The starting design was a 76-residue minibinder aimed at a YegP family protein from Joostella, whose sequence here may cover just one domain. Every structure and outcome below was computed, and none was checked by experiment.

Target sequence: MFKIFFNKKTNNFYFHLCNSDGKLIFISKNYSDKDDLDSDVNIIINNSIASYERKTTVDGKFYFIIKNNGGISIGKSGSYSSEAGMNNSINTIKNSIKKAIIKDLQ

Starting design: EDEDEDEDEDEDEEGWSAAERRLRRQFRAFNAERRAEGLPPFPRRLYRKYLNKLRSLPEEDREDALYDVLFELQDQ

Predicted starting complex, target first:
């Protein structure tokens, strides 16, 4: 599920990806233009365009980022204690995205 | 314990970066979820610890630190 936020004071948009339990999976960068946010959300929804990069921290945890078709990072996932947990979250995003519910949260 | 002083300080948000505003909003959302699950809210000291961490960083580093902080908070 995508949750889209608008901060009126900074005129910035951002989104969160959440699992079915409402837990955060992925946190987006800030966007000054809603159309750029919508474009990146569509890139994620269309699976075949989004690029998932798996990364490791110096303390041995795992996380991923998603890049748009211009190679720019869209945001960052949470940290996982195992590669399997990270891969399950990536697969959940890929498998659930076509039916994603979008909430616009002010 | 009385929380009035911290609430007054945080409500204005004047001069806050986007990362600071996102931290406050998500901290409140986490506490709302915890209340619905019957858990005590996160203590204000934890919020202030993370807020001060963001404020100690150059603006260019605050967004990445925000991501780590929000996920750490969720896993508490």
């Amino acid at each position: 599920m995508f949750k889209i936020f608008f901060n009126k004071k900074t005129n910035n948009f951002y989104f969160h990806l959440c699992n079915s339990d409402g837990k955060l999976i992925f946190i987006s960068k800030n966007y000054s233009d809603k159309d750029d946010l919508d474009s990146d959300v569509n890139i994620i929804i269309n699976n075949s365009i989004a690029s998932y990069e798996r990364k490791t921290t110096v303390d041995g945890k795992f996380y991923f980022i998603i890049k748009n078709n211009g190679g720019i990072s869209i945001g960052k996932s949470g940290s996982y204690s195992s590669e399997a947990g990270m891969n399950n979250s990536i697969n959940t995003i890929k498998n659930s995205i076509k039916k994603a519910i979008i909430k616009d949260l002010q | 314990e009385d929380e009035d002083e911290d609430e007054d300080e945080d409500e204005d948000e004047e001069g806050w970066s986007a990362a600071e505003r996102r931290l406050r909003r998500q901290f409140r959302a986490f506490n709302a979820e915890r209340r619905a699950e019957g858990l005590p809210p996160f203590p204000r000291r934890l919020y202030r610890k993370y807020l001060n961490k963001l404020r100690s960083l150059p603006e260019e580093d605050r967004e990445d630190a925000l991501y780590d902080v929000l996920f750490e908070l969720q896993d508490q």

The binder met the target with two helices. On helix 1, R21 lay against the target's K9 and T10, R22 reached its Y14, S28 and N30, R25 touched its F5, and F30 its L24. On helix 3, Y67, L70, F71 and Q74 covered a greasy stretch around the target's L24 and I27, while D64 and D68 formed salt bridges with its K76.

## Step 1: F71Y

The binder's F71 nestled among the target's L24, I25, F26, I27, S77 and G78. Making it tyrosine left predicted binding about level, so the starting design remained the parent sequence.

Y71 kept most of that packing and hydrogen-bonded to the target backbone at I27, K76 and G78, while the binder's R25 lost its contacts. The site seemed to accept a hydroxyl without any net reward.

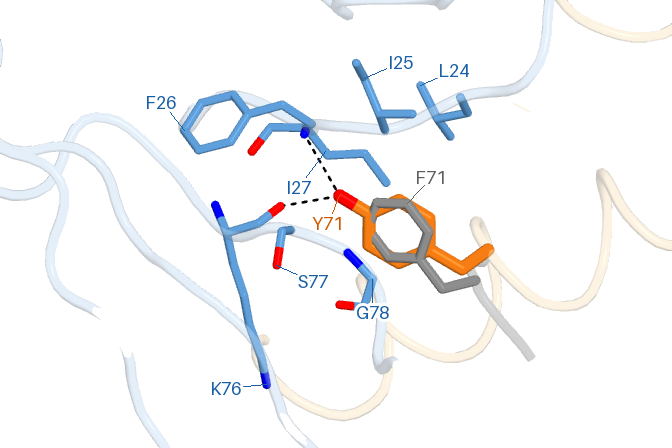
F71Y beside the target's L24 to I27 and K76 to G78, with the old side chain gray, the new one orange and target residues blue. Dashes in these pictures mark polar contacts in a single prediction; only those that persist from model to model count as bonds in the text.

## Step 2: R22F+R25E+F71L+Q74R

R22 rested on the target's Y14 and hydrogen-bonded to its S28 backbone and N30. R25 and Q74 bonded to the target backbone at L105 and L24, respectively, and F71 filled its hydrophobic site.

The variant came out behind in the prediction. It could not be placed reliably on the target, and with both helices altered, no single substitution could be blamed.

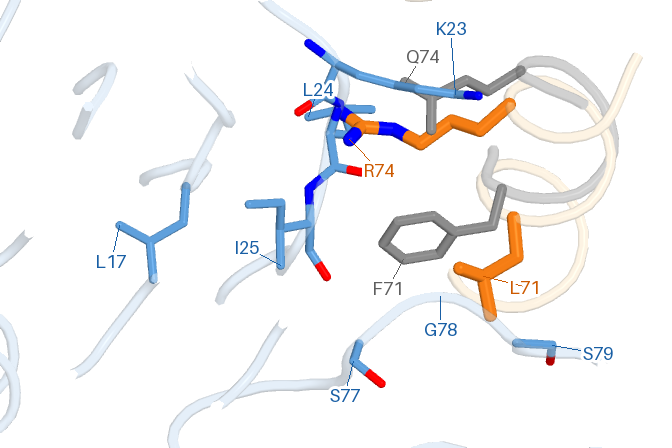
F71L and Q74R, laid onto the earlier design's pose, near the target's L17, K23 to I25 and S77 to S79.

## Step 3: R22T+Q26L+Y67E+Q74T

Alongside R22 and Q74, this step changed Q26, which grazed the target's H16 and L24, and Y67, which lay across its I27 and K76.

The result was a predicted loss, with no dependable binding position. Glutamate at 67 might have paired with the target's K76, but would make a poor cover for I27, one of several possible costs.

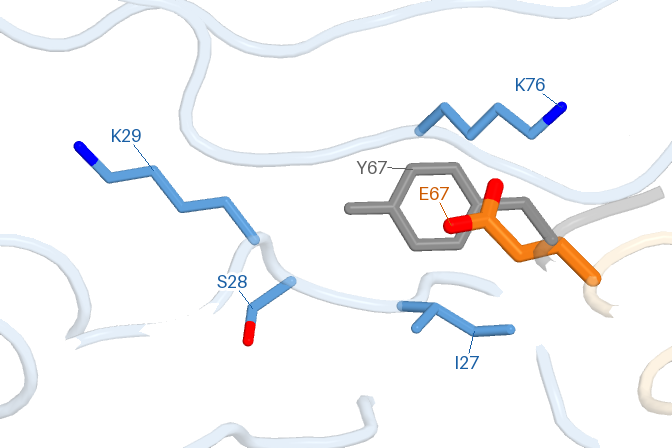
Y67E with the target's I27, S28, K29 and K76.

## Step 4: E13K+R22M

E13, in the binder's acidic leading loop, only brushed the target's K9, whereas R22 was engaged with its Y14, S28 and N30.

The pair was predicted to diminish binding, and the placement became uncertain. Methionine cannot reproduce arginine's hydrogen bonds, and a lysine near the target's K9 could be repelled, so either may have mattered.

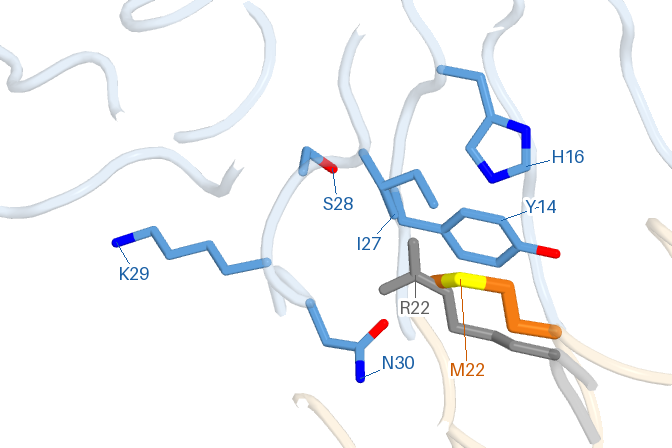
R22M among the target's Y14, H16 and I27 to N30.

## Step 5: Q74R

Q74 touched the target's K23 and L24 and bonded to the L24 backbone. Arginine here gave a predicted loss on its own.

No trustworthy pose emerged to explain it, though a long, positive side chain may sit badly beside the target's K23.

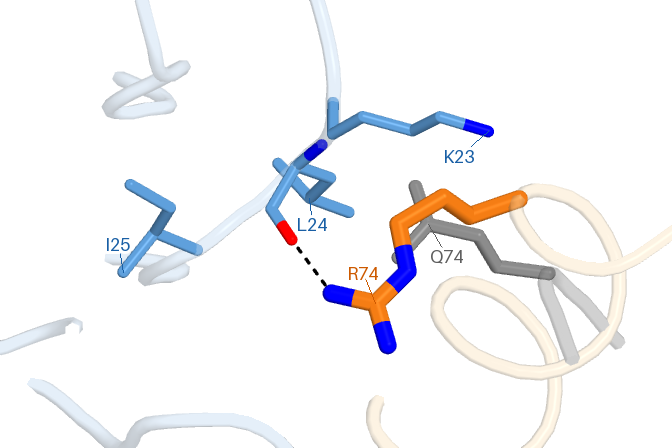
Q74R next to the target's K23, L24 and I25.

## Step 6: E11W+R22Q+E33A+F71L

E11 skimmed the target's K9 and E33 had no lasting contact, while R22 and F71 both sat well inside the interface.

This combination fell behind the parent sequence in the prediction and had no clear docking position. Shrinking R22 and F71 seemed the likelier cause, but their effects could not be separated from the rest.

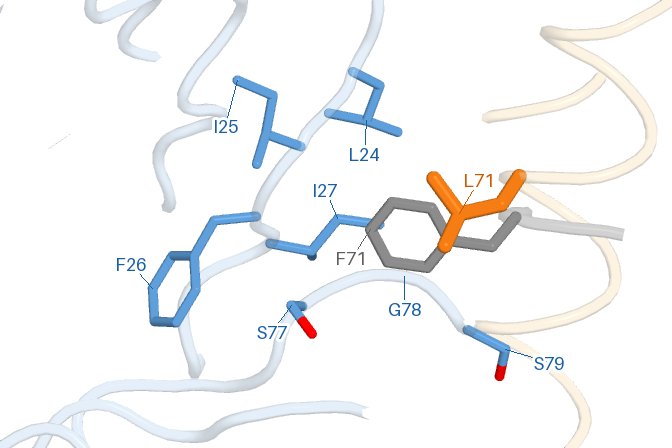
F71L facing the target's L24 to I27 and S77 to S79.

## Step 7: R22H+D68E

R22 bonded to the target's S28 and N30, and D68 paired with its K76. Changing both produced a predicted loss.

The binder's position was again unresolved. Glutamate preserves the charge at 68, which casts suspicion on the shorter reach of histidine at 22, although neither was tried alone.

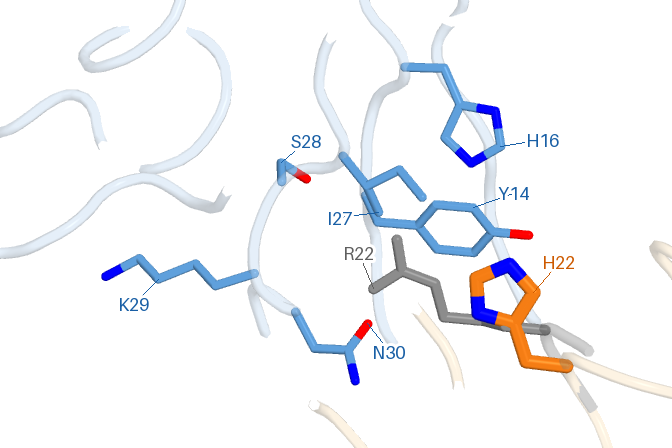
R22H with the target's Y14, H16 and I27 to N30.

## Step 8: A18E

A18, near the beginning of helix 1, made only glancing contact with the target's N12 and N30. Glutamate brought a large predicted gain, and this variant became the parent sequence.

E18 lay against the target's T10 and N12 and hydrogen-bonded to both. It probably helped by reaching polar partners that alanine could not engage.

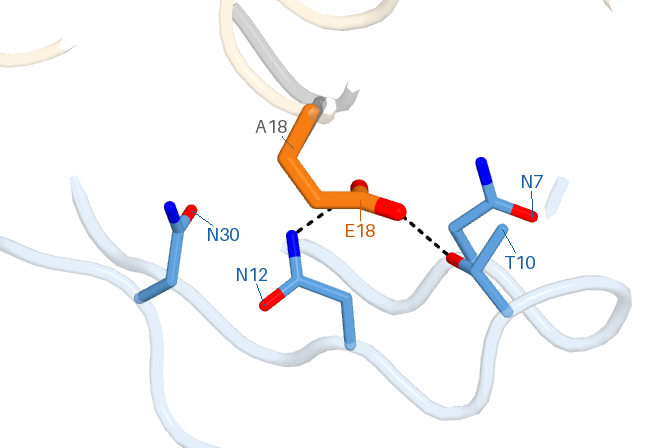
A18E near the target's N7, T10, N12 and N30.

## Step 9: E18S+R22K+D68K+Q74Y

These substitutions replaced E18 at the target's T10 and N12, R22 at its Y14, S28 and N30, D68 at its K76, and Q74 at its K23 and L24. The variant came out far behind in the prediction.

The binder shifted. S18 lost steady contact, K22 kept only the bond to the target's S28 backbone, and K68 paired with the target's D59 instead. Y74 found new partners in the target's K3, C18 and G22, apparently too little to make up for the rest.

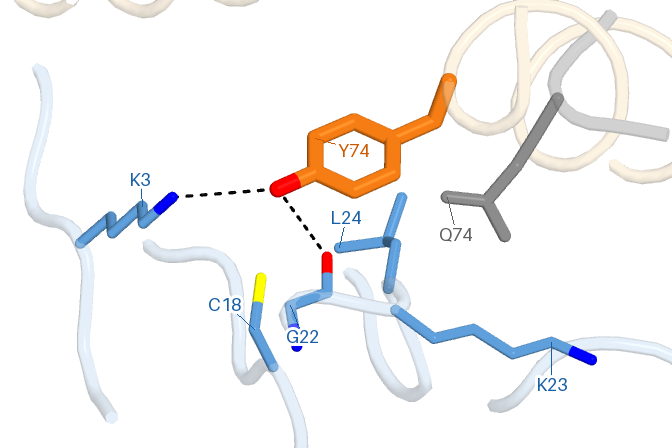
Q74Y with the target's K3, C18, G22, K23 and L24.

## Step 10: R25F+A29I+F30W+A32R

In the parent sequence, R25 touched the target's F5 and Q106 and bonded to its backbone at F6 and Q106. F30 leaned on the target's L24, while A29 and A32 had no regular partners. Together, the substitutions were predicted to boost binding, and all were carried forward.

F25 settled against the target's F6, N7 and Y14, I29 met its F5, and W30 stayed on L24. R32 remained free. The binder's Q26 gained a hydrogen bond to the target's Y14, though E18 let go of T10. Better hydrophobic cover of this aromatic patch plausibly explained the gain, but the credit belonged to the group.

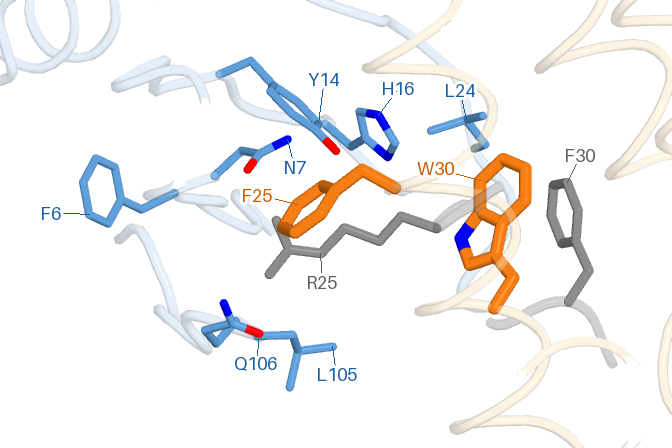
R25F and F30W with the target's F6, N7, Y14, H16, L24, L105 and Q106.

## Step 11: R22F

R22 still rested on the target's Y14 while bonding to its S28 backbone and N30. Phenylalanine caused a large predicted loss.

F22 kept the Y14 contact but could form neither hydrogen bond, and the binder's E18 and R21 lost their hold on the target's N12 and T10. Packing alone appeared insufficient to secure this end of the helix.

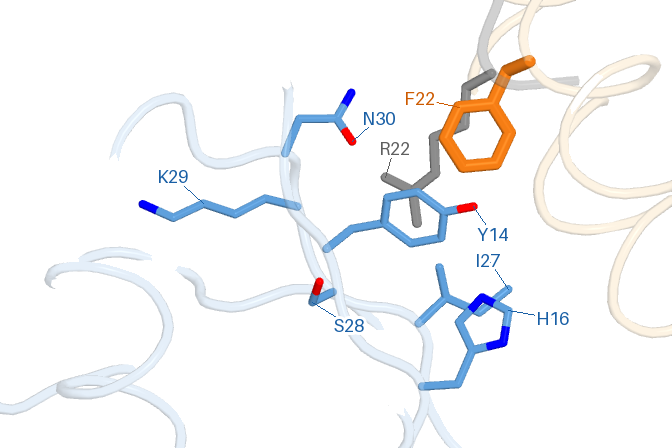
R22F beside the target's Y14, H16 and I27 to N30.

## Step 12: E37D

The binder's E37 had no persistent contact with the target. Shortening it to aspartate made no real difference in the prediction, and the parent sequence stood.

D37 also stayed clear of the target, as expected for a conservative swap outside the interface.

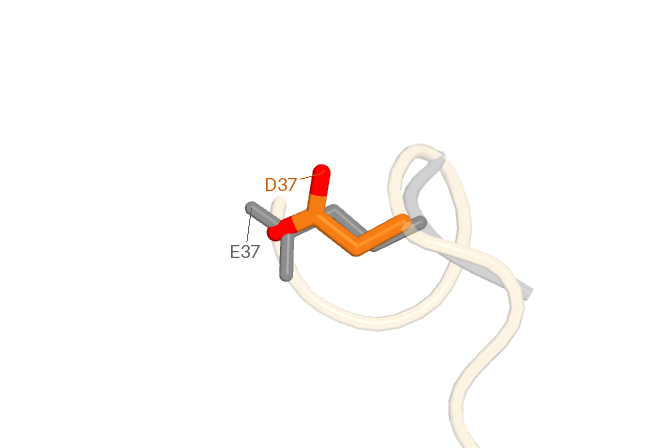
E37D, with no target residue close enough to draw.

## Step 13: R22Q

Here a neutral amide replaced the arginine spanning the target's Y14, S28 and N30. The substitution was predicted to diminish binding.

Q22 retained the Y14 contact and the N30 hydrogen bond but missed the S28 backbone, and the binder's W30 slipped off the target's L24. Glutamine cost less than phenylalanine, consistent with a site that wants arginine's full set of bonds. Lysine, in the mixed variant of step 9, had also made only part of that set.

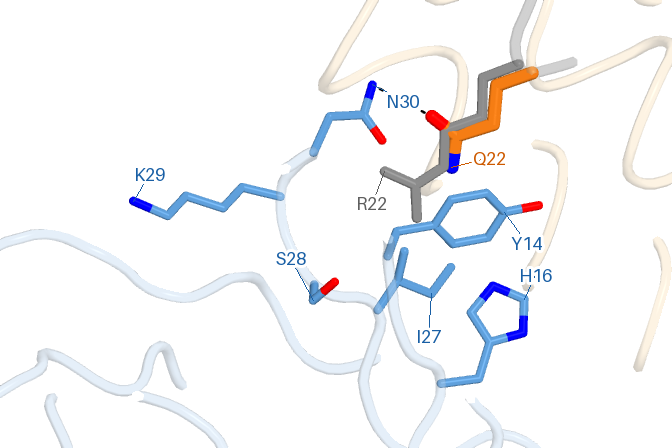
R22Q among the target's Y14, H16 and I27 to N30.

## Step 14: F25E+Q26D

F25 lay against the target's F6, N7 and Y14, while Q26 touched its H16 and bonded to Y14. With both made acidic, the design dropped far behind in the prediction.

E25 hydrogen-bonded to the target's N7 but left F6 and Y14. D26 held Y14 and lost H16, and the binder's D64 lost its salt bridge to the target's K76. Neighbouring charges were probably a poor exchange for packing on such an aromatic surface.

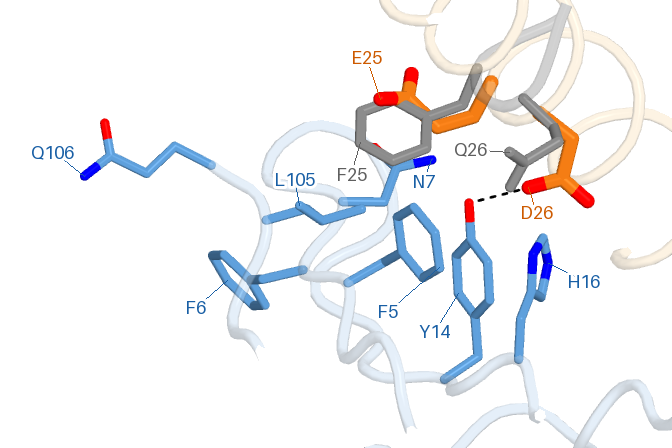
F25E and Q26D with the target's F5 to N7, Y14, H16, L105 and Q106.

## Step 15: E1Q+Q74A

E1, at the binder's tip, had no steady partner, and Q74 by now touched only the target's L24. The pair came out ahead in the prediction and became the parent sequence.

Q1 stayed free, A74 kept the L24 contact, and the binder's R32 gained a hydrogen bond to the target's Q106 backbone. A small, helix-favoring alanine may suit this edge, but the contacts did not clearly explain the gain, and neither substitution was isolated.

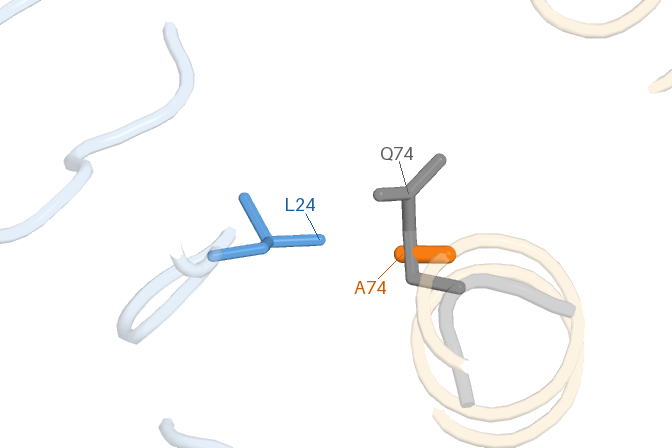
Q74A beside the target's L24.

## Step 16: Y67S+F71L

Y67 covered the target's I27 and K76, and F71 spanned its L24 to I27, S77 and G78. Replacing both rings led to a large predicted loss.

S67 no longer reached the target's I27, and L71 lost I25 and F26. The smaller side chains likely left this hydrophobic strand underfilled, though their shares of the loss were unknown.

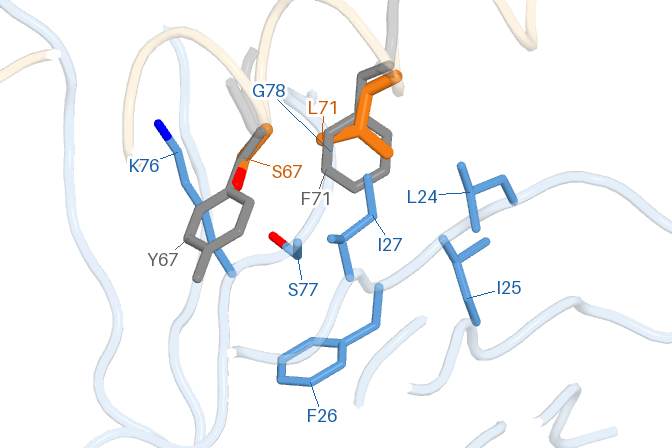
F71L and Y67S with the target's L24 to I27 and K76 to G78.

## Step 17: F71I

This step changed only F71, in the same site between the target's L24 and G78. Isoleucine was predicted to diminish binding.

I71 touched the target's L24, I27 and G78 but not I25, F26 or S77, and the binder's R32 lost its bond to the target's Q106. Since tyrosine had been tolerated, the site seemed to need the breadth of an aromatic ring.

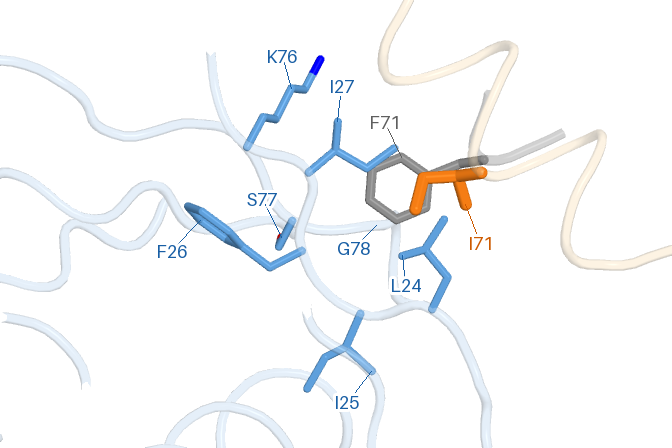
F71I facing the target's L24 to I27 and K76 to G78.

## What this target wants

The best design came from step 15 and carried E1Q+A18E+R25F+A29I+F30W+A32R+Q74A. It finished far ahead of the start in the prediction, with a confidently modelled interface.

Final design: QDEDEDEDEDEDEEGWSEAERRLRFQFRIWNRERRAEGLPPFPRRLYRKYLNKLRSLPEEDREDALYDVLFELADQ

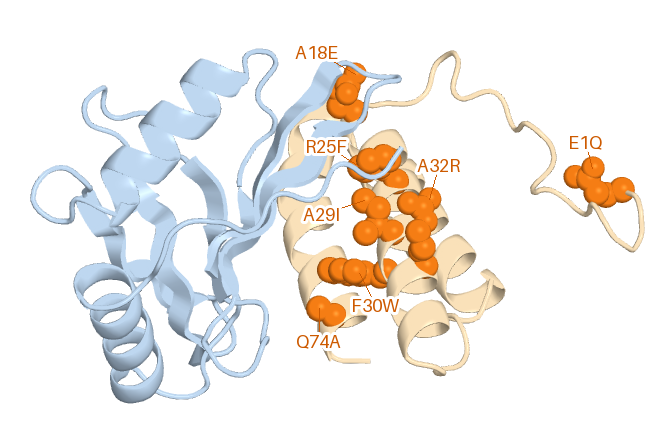
The final complex, with the target pale blue, the binder pale orange and side chains that differ from the start as orange spheres.

On helix 1, the predictions favored polar anchors followed by hydrophobic cover. Glutamate at 18 reached the target's N12, and arginine at 22 tied together its Y14, S28 and N30. Those positions had the clearest support from single substitutions. Further along, F25, I29 and W30, favored as a group with R32, covered the target's F5, F6, Y14, H16 and L24, with the binder's Q26 bonding to Y14.

On helix 3, the predictions favored an aromatic ring at 71, with Y67 and L70 beside it on the target's I27. The best design also kept D64 and D68 paired with the target's K76, and had a small residue at 74.

The changes to avoid, by these predictions, were replacing R22, making 25 and 26 acidic together, trading the rings at 67 and 71 for smaller side chains, and putting arginine at 74 beside the target's K23.